The target is acylphosphatase from Parachlamydiales.

Target sequence: MEHSSQDVYEMHAIVKGEVQGVGFRALTRYQAQGLGLRGTVRNLSDGTVEIYAQGSKQRLEELIQKLKEEALPGQIEEASIEYFPIEQCHDDFRILH

Starting nanobody binder, numbered sequentially along the chain like the target: EVQLVESGGGVVQPGGSLRLSCAASGSIPNIGAMAWYRQAPGKQRELVALINSGGNTFSADSVKGRFTISRVNAKDTVYLQMNSLRPEDTALYYCYMEETLYGRDYDYWGQGTLVTVSS

Backbone model:
Amino acid sequence: MEHSSQDVYEMHAIVKGEVQGVGFRALTRYQAQGLGLRGTVRNLSDGTVEIYAQGSKQRLEELIQKLKEEALPGQIEEASIEYFPIEQCHDDFRILH
Amino acid sequence: EVQLVESGGGVVQPGGSLRLSCAASGSIPNIGAMAWYRQAPGKQRELVALINSGGNTFSADSVKGRFTISRVNAKDTVYLQMNSLRPEDTALYYCYMEETLYGRDYDYWGQGTLVTVSS
Repeated sequence: MEHSSQDVYEMHAIVKGEVQGVGFRALTRYQAQGLGLRGTVRNLSDGTVEIYAQGSKQRLEELIQKLKEEALPGQIEEASIEYFPIEQCHDDFRILH
Repeated sequence: EVQLVESGGGVVQPGGSLRLSCAASGSIPNIGAMAWYRQAPGKQRELVALINSGGNTFSADSVKGRFTISRVNAKDTVYLQMNSLRPEDTALYYCYMEETLYGRDYDYWGQGTLVTVSS
């Protein structure tokens, strides 16, 4: 019996490093779409990038790993990550401005 | 006022090559990333390739080994060399440049250049 919808979360991540103006939001959307994740990514005024992503915890962890290893490596200094229950489902993954 | 202008699109047979070019109509300070996107009929716009100011590149899995992105920083120009073209590469190809100033985003998009791959 499969119950995949029972294991879904919303991840809130704040990513620090050389992450603005380098194509990071575009790569985040690309990787999130490939993993079937929904949500948003945006630049914040303090130089960080904010990600909200919805999906299984395993897929959410894969997203972070891909951004650290496969996107522009060496540019992420740290990521602050929290997981929450989903209150409002997204229908795609968008870059917000 | 600044516009991105693509060129190099056209009709080509499968297995052929095309080189797309894109240049800004004026000066864009602090360009960090340049990219190519594409949109096939009935599909959403998707990232094809991206290059940052340091020359690091990324290519979508569907085009790896076939497409190469490059840039000339002094001219605010980005290129896409497309080899081994397939019918599924048929799309409108858009140039994209990203500028971030004081933590704010300024995104520039071209009007698109059509690439058709057919016998």

All structures here are computed, and every effect on binding is a prediction drawn from them rather than a measurement.

## Design 1: D105V

D105V, in the binder's CDR3, is predicted to strengthen binding. The aspartate forms a salt bridge with target R25 and a hydrogen bond with target N43, whereas valine rests against target Q20 and G21. Hydrogen bonds shift elsewhere too, with gains in CDR2 and losses in CDR3. A small nonpolar side chain may suit this loop better than another acid near R25. This design becomes the running best.

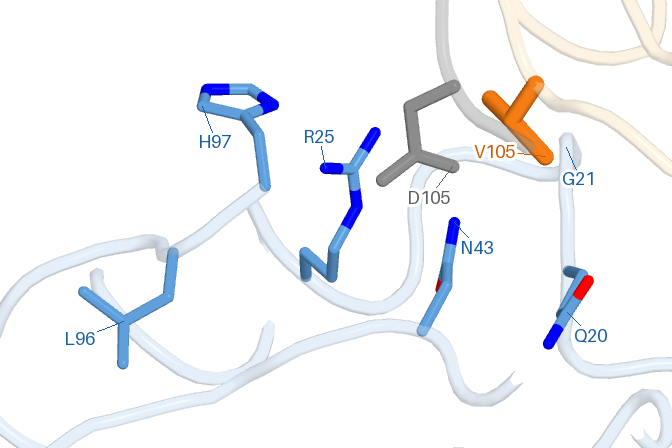
D105V near target Q20, G21, R25 and N43, with the old side chain gray, the new one orange and target residues blue. Throughout, dashed lines are the polar contacts of just the one model drawn; the text goes by what most predictions agree on, which may be fewer bonds.

## Design 2: N52F+S53G+G54W

N52F+S53G+G54W, in CDR2, brings a predicted gain. F52 trades the asparagine's hydrogen bond to target V22 for packing against target G23 and L27, while G53 bonds to V22 backbone to backbone. Where glycine only grazes target Q75, W54 spreads across V22, A71, L72 and Q75. The aromatic rings plausibly bury nonpolar surface, though this design cannot apportion the credit. All three mutations enter the running best.

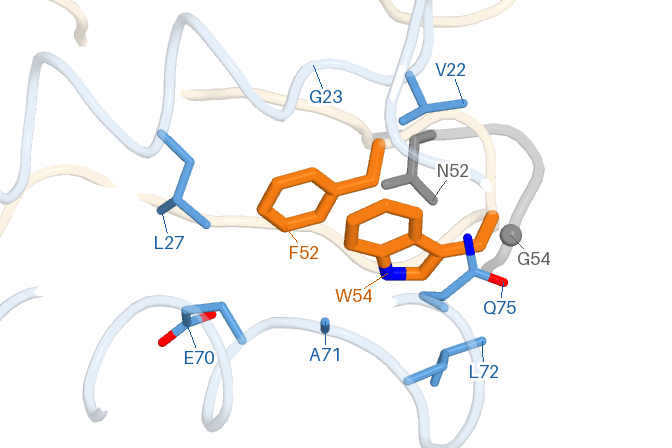
N52F and G54W beside target V22, G23, L27, A71, L72 and Q75.

## Design 3: G53E

G53E is predicted to weaken binding greatly. The glutamate leans on target V22, but the backbone hydrogen bond to that residue disappears. A long, charged side chain probably fits poorly where the two chains approach so closely.

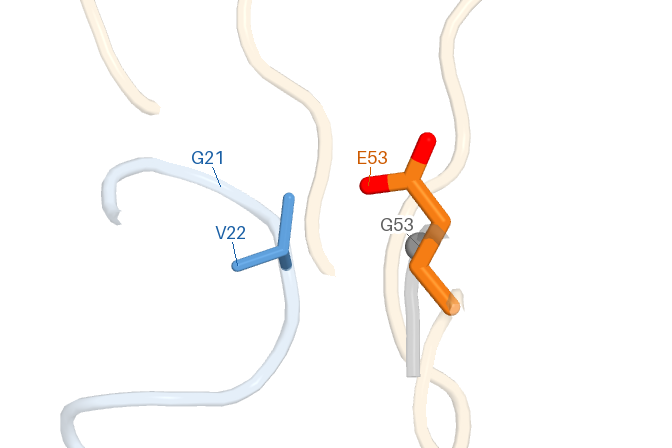
G53E next to target G21 and V22.

## Design 4: W54T

W54T gives a large predicted loss. Of the target surface that tryptophan covers, threonine reaches only L72. Binder G53 and E98 also lose their hydrogen bonds to the backbone of target V22, suggesting that the big ring helps seat other parts of the binder.

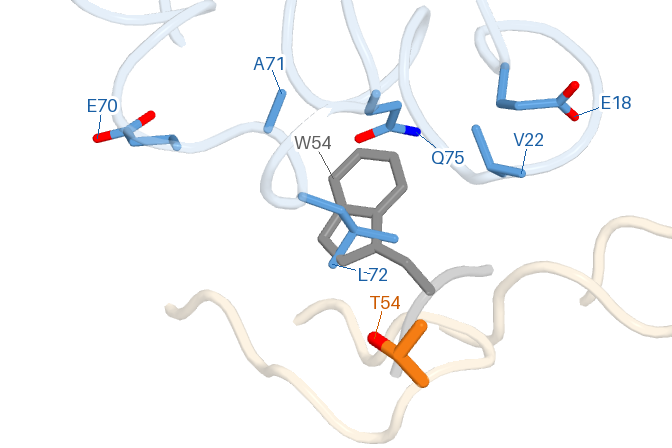
W54T with target V22, A71, L72 and Q75.

## Design 5: E98L

For E98L, in CDR3, the predicted effect is strongly negative. In the running best, the glutamate pairs with target R25 and accepts hydrogen bonds from the backbone of V22 and G23. Leucine can do neither. The variant has no reliably modelled placement, so its own contacts are unknown.

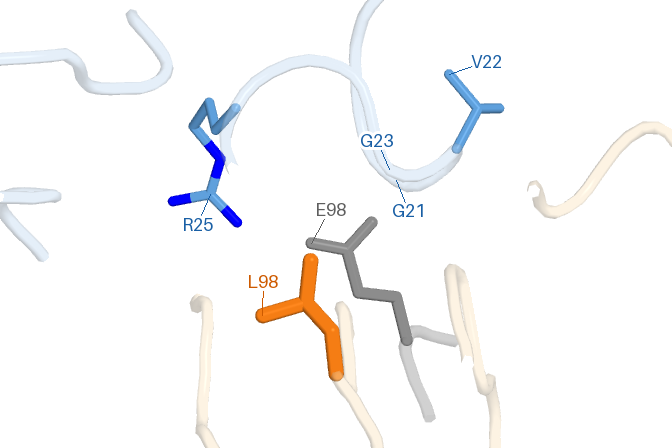
E98L beside target G21, V22, G23 and R25.

## Design 6: P29G

P29G, in CDR1, is predicted to strengthen binding. Neither proline nor glycine touches the target consistently, but binder W54 now also packs against target E18 and F24 and hydrogen-bonds to the E18 backbone. Removing the rigid proline may let the loops settle differently, an indirect effect the contacts cannot establish. G29 is kept in the running best.

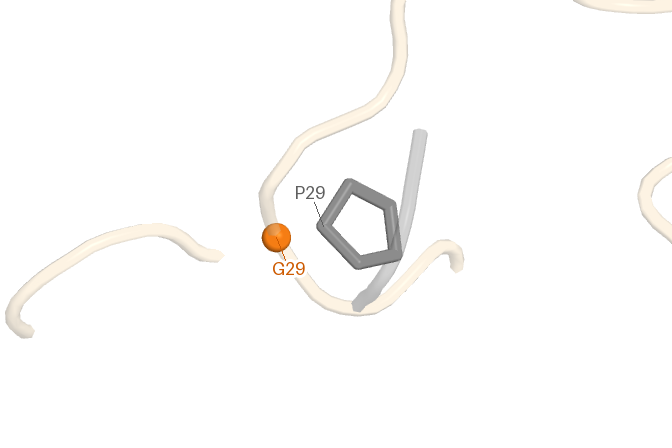
P29G, with the old binder laid onto the new pose and no target residue near enough to draw.

## Design 7: F58L+V105G+D107W

F58L+V105G+D107W produces a large predicted loss. L58 still meets target L27 and Y30 but no longer E70. G105 exchanges the valine's packing for a backbone hydrogen bond to target Q20, and W107 lies against target R25 and H97 without the aspartate's salt bridge. Binder L47, L50 and G53 lose contacts as well, and no single mutation can be blamed.

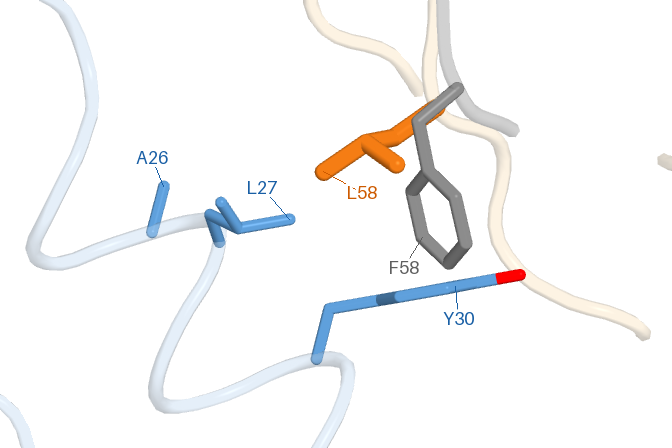
F58L near target A26, L27 and Y30, with the old binder laid onto the new pose.

## Design 8: L50S+F52W+E98Q

L50S+F52W+E98Q is predicted to weaken binding sharply, and the complex has no dependable pose. In the running best, L50 and F52 cover target G23, with F52 also meeting L27. Serine offers less nonpolar surface, tryptophan needs more room, and glutamine lacks the charge that E98 presents to target R25. Any of these could contribute.

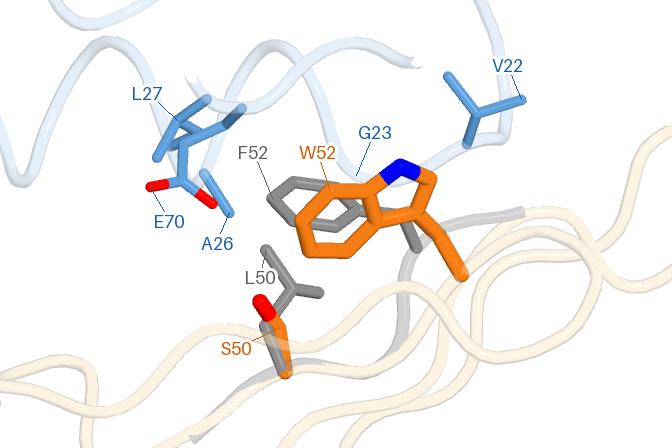
F52W and L50S near target G23, A26 and L27, with the variant laid onto the earlier design's pose.

## Design 9: E98G

With E98G, the predicted effect is large and negative. Glycine only brushes target G21, giving up the salt bridge to R25 and the hydrogen bonds to the G21 and V22 backbone. Together with E98L, this points to the glutamate's polar tip as the important part.

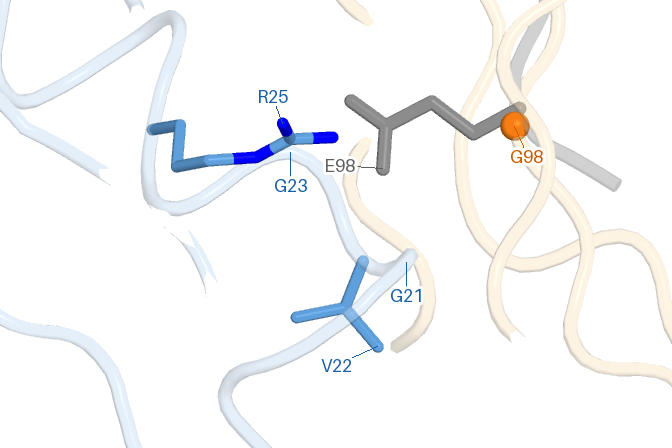
E98G with target G21, V22, G23 and R25.

## Design 10: E98D

E98D also gives a large predicted loss. Aspartate keeps the negative charge and still touches target G21, yet makes neither the salt bridge nor the backbone hydrogen bonds. Being one carbon shorter, it apparently cannot reach those partners, so length seems to matter along with charge.

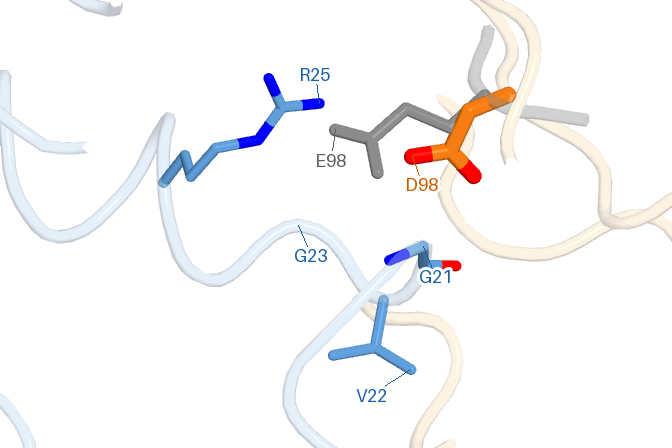
E98D beside target G21, V22, G23 and R25.

## Design 11: W54N

W54N is predicted to weaken binding. Like threonine, asparagine retains only target L72 from the tryptophan's broad footprint, and the hydrogen bond to target E18 goes too. Binder N56 loses its bond to the backbone of target E70. Neither small polar residue seems able to replace the ring's coverage.

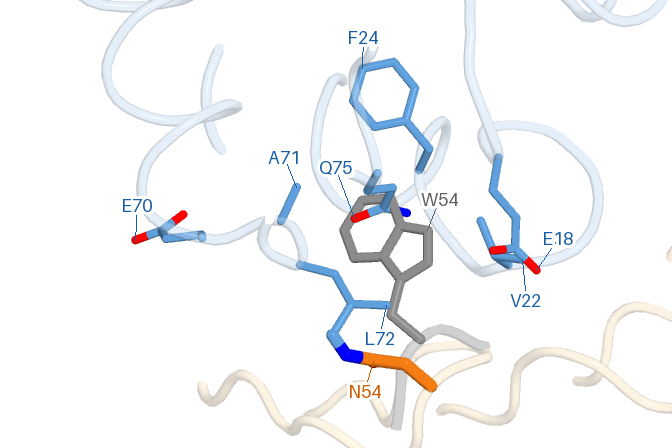
W54N among target E18, V22, F24, A71, L72 and Q75.

## Design 12: E98Y+V105E+D107Y

For E98Y+V105E+D107Y, the predicted loss is large, and the binder cannot be placed with confidence. The tyrosines remove both acids that pair with target R25, while E105 puts a charge where valine meets target Q20 and G21. Losing E98 could be enough, judging by the single mutations, but the effects are not separated here.

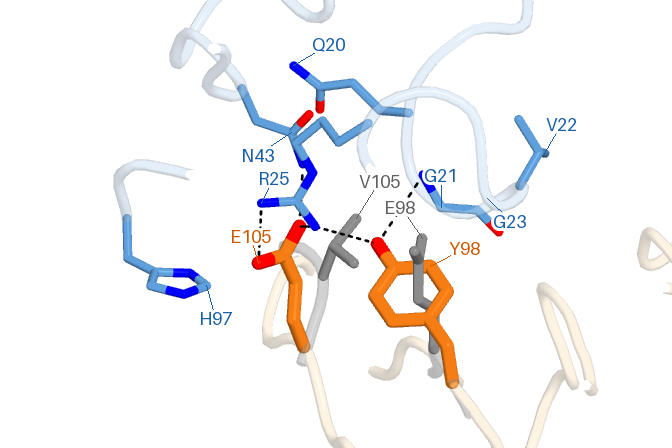
E98Y and V105E near target Q20, G21, V22 and R25.

## Design 13: G53A

The predicted effect of G53A is negative. Alanine preserves the backbone hydrogen bond to target V22 and adds packing there, but neighboring binder W54 loses its contacts with target E18 and F24. Even a methyl group may nudge the loop out of place, though at less cost than glutamate.

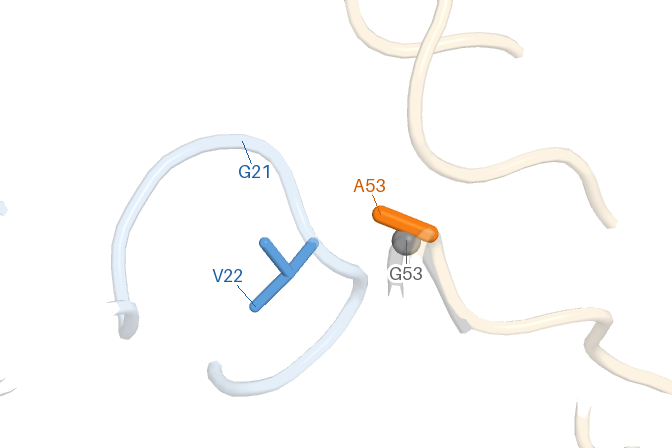
G53A next to target G21 and V22.

## Design 14: L50F

L50F results in a predicted loss. Phenylalanine keeps the leucine's contact with target G23 and extends to A26, but binder F58 comes away from target L27. The larger ring may crowd its neighbors, offsetting its own added contact.

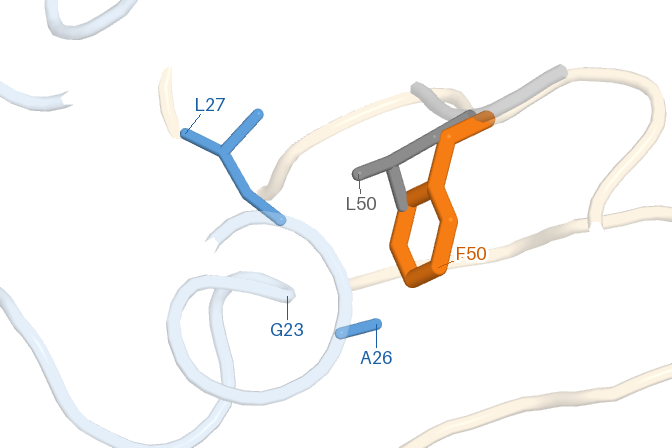
L50F with target G23, A26 and L27.

## Design 15: G32Y+E98L+D107A

G32Y+E98L+D107A is predicted to weaken binding severely, leaving no trustworthy pose. Tyrosine adds bulk where CDR1's G32 skims target G21 and V22, and the other mutations remove both salt bridges to target R25. Because E98L alone already gives a large predicted loss, little can be concluded about positions 32 and 107.

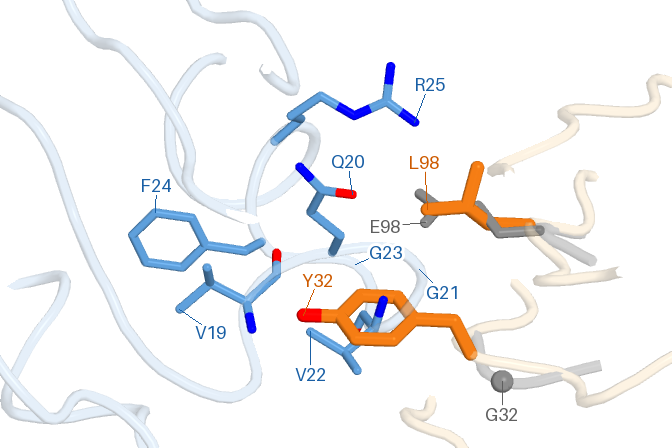
E98L and G32Y near target G21, V22 and R25, with the variant laid onto the earlier design's pose.

## Design 16: Y96W

Y96W leaves predicted binding essentially unchanged. Tyrosine has only slight contact with target R25, and tryptophan is similarly marginal at G23 and A26. Binder D107 loses its salt bridge to R25 with no evident net cost, hinting that this pair matters less than the one E98 makes. The mutation is not carried forward.

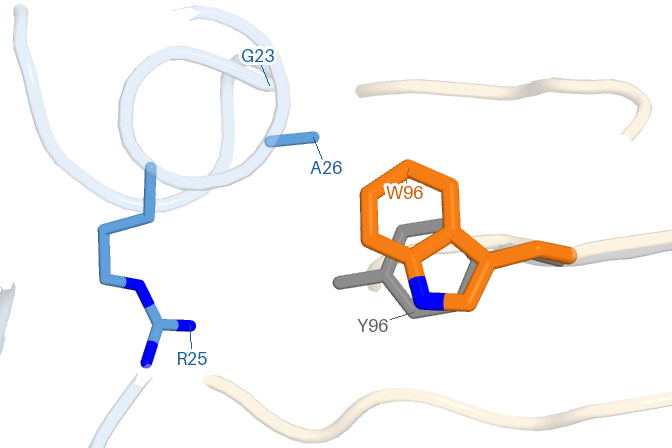
Y96W near target G23, R25 and A26.

## Final design

The best overall is design 6, which carries P29G+N52F+S53G+G54W+D105V. Its interface is confidently modelled, and it is predicted to bind much more strongly than the starting nanobody.

Final sequence: EVQLVESGGGVVQPGGSLRLSCAASGSIGNIGAMAWYRQAPGKQRELVALIFGWGNTFSADSVKGRFTISRVNAKDTVYLQMNSLRPEDTALYYCYMEETLYGRVYDYWGQGTLVTVSS

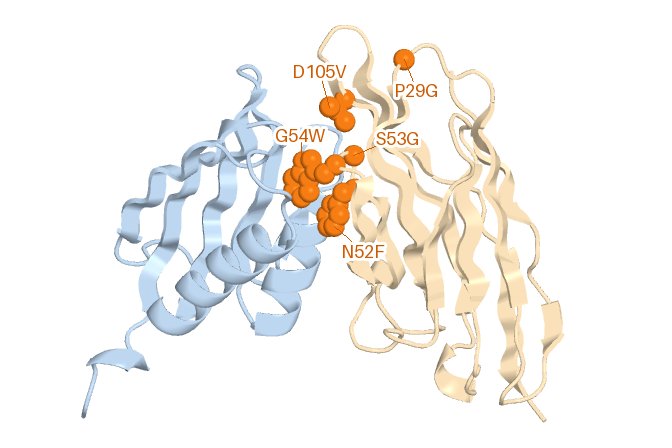
The whole final complex, with the target pale blue, the binder pale orange and side chains that differ from the start as orange spheres.

## What this target wants

The predictions favor a binder that closely engages the target's Q20–G23 loop and the helix after it. Binder position 98 calls for glutamate, whose charge and reach appear to serve both target R25 and the loop's backbone. Position 54 favors tryptophan, spanning target E18, V22, F24, A71, L72 and Q75. Beside it, glycine at 53 allows a close backbone approach to target V22.

Nonpolar packing supports these anchors. Binder L50 and F52 cover target G23, F52 and F58 meet target L27, and L47, F58 and A60 gather around target Y30, although of these only position 50 is tested alone. Valine is preferred to aspartate at binder position 105, and glycine to proline at 29, the latter probably through loop shape. Binder position 96 accepts tyrosine or tryptophan.

The predictions argue against replacing binder E98, even with aspartate, against small polar residues at 54, and against added bulk at 53 or 50.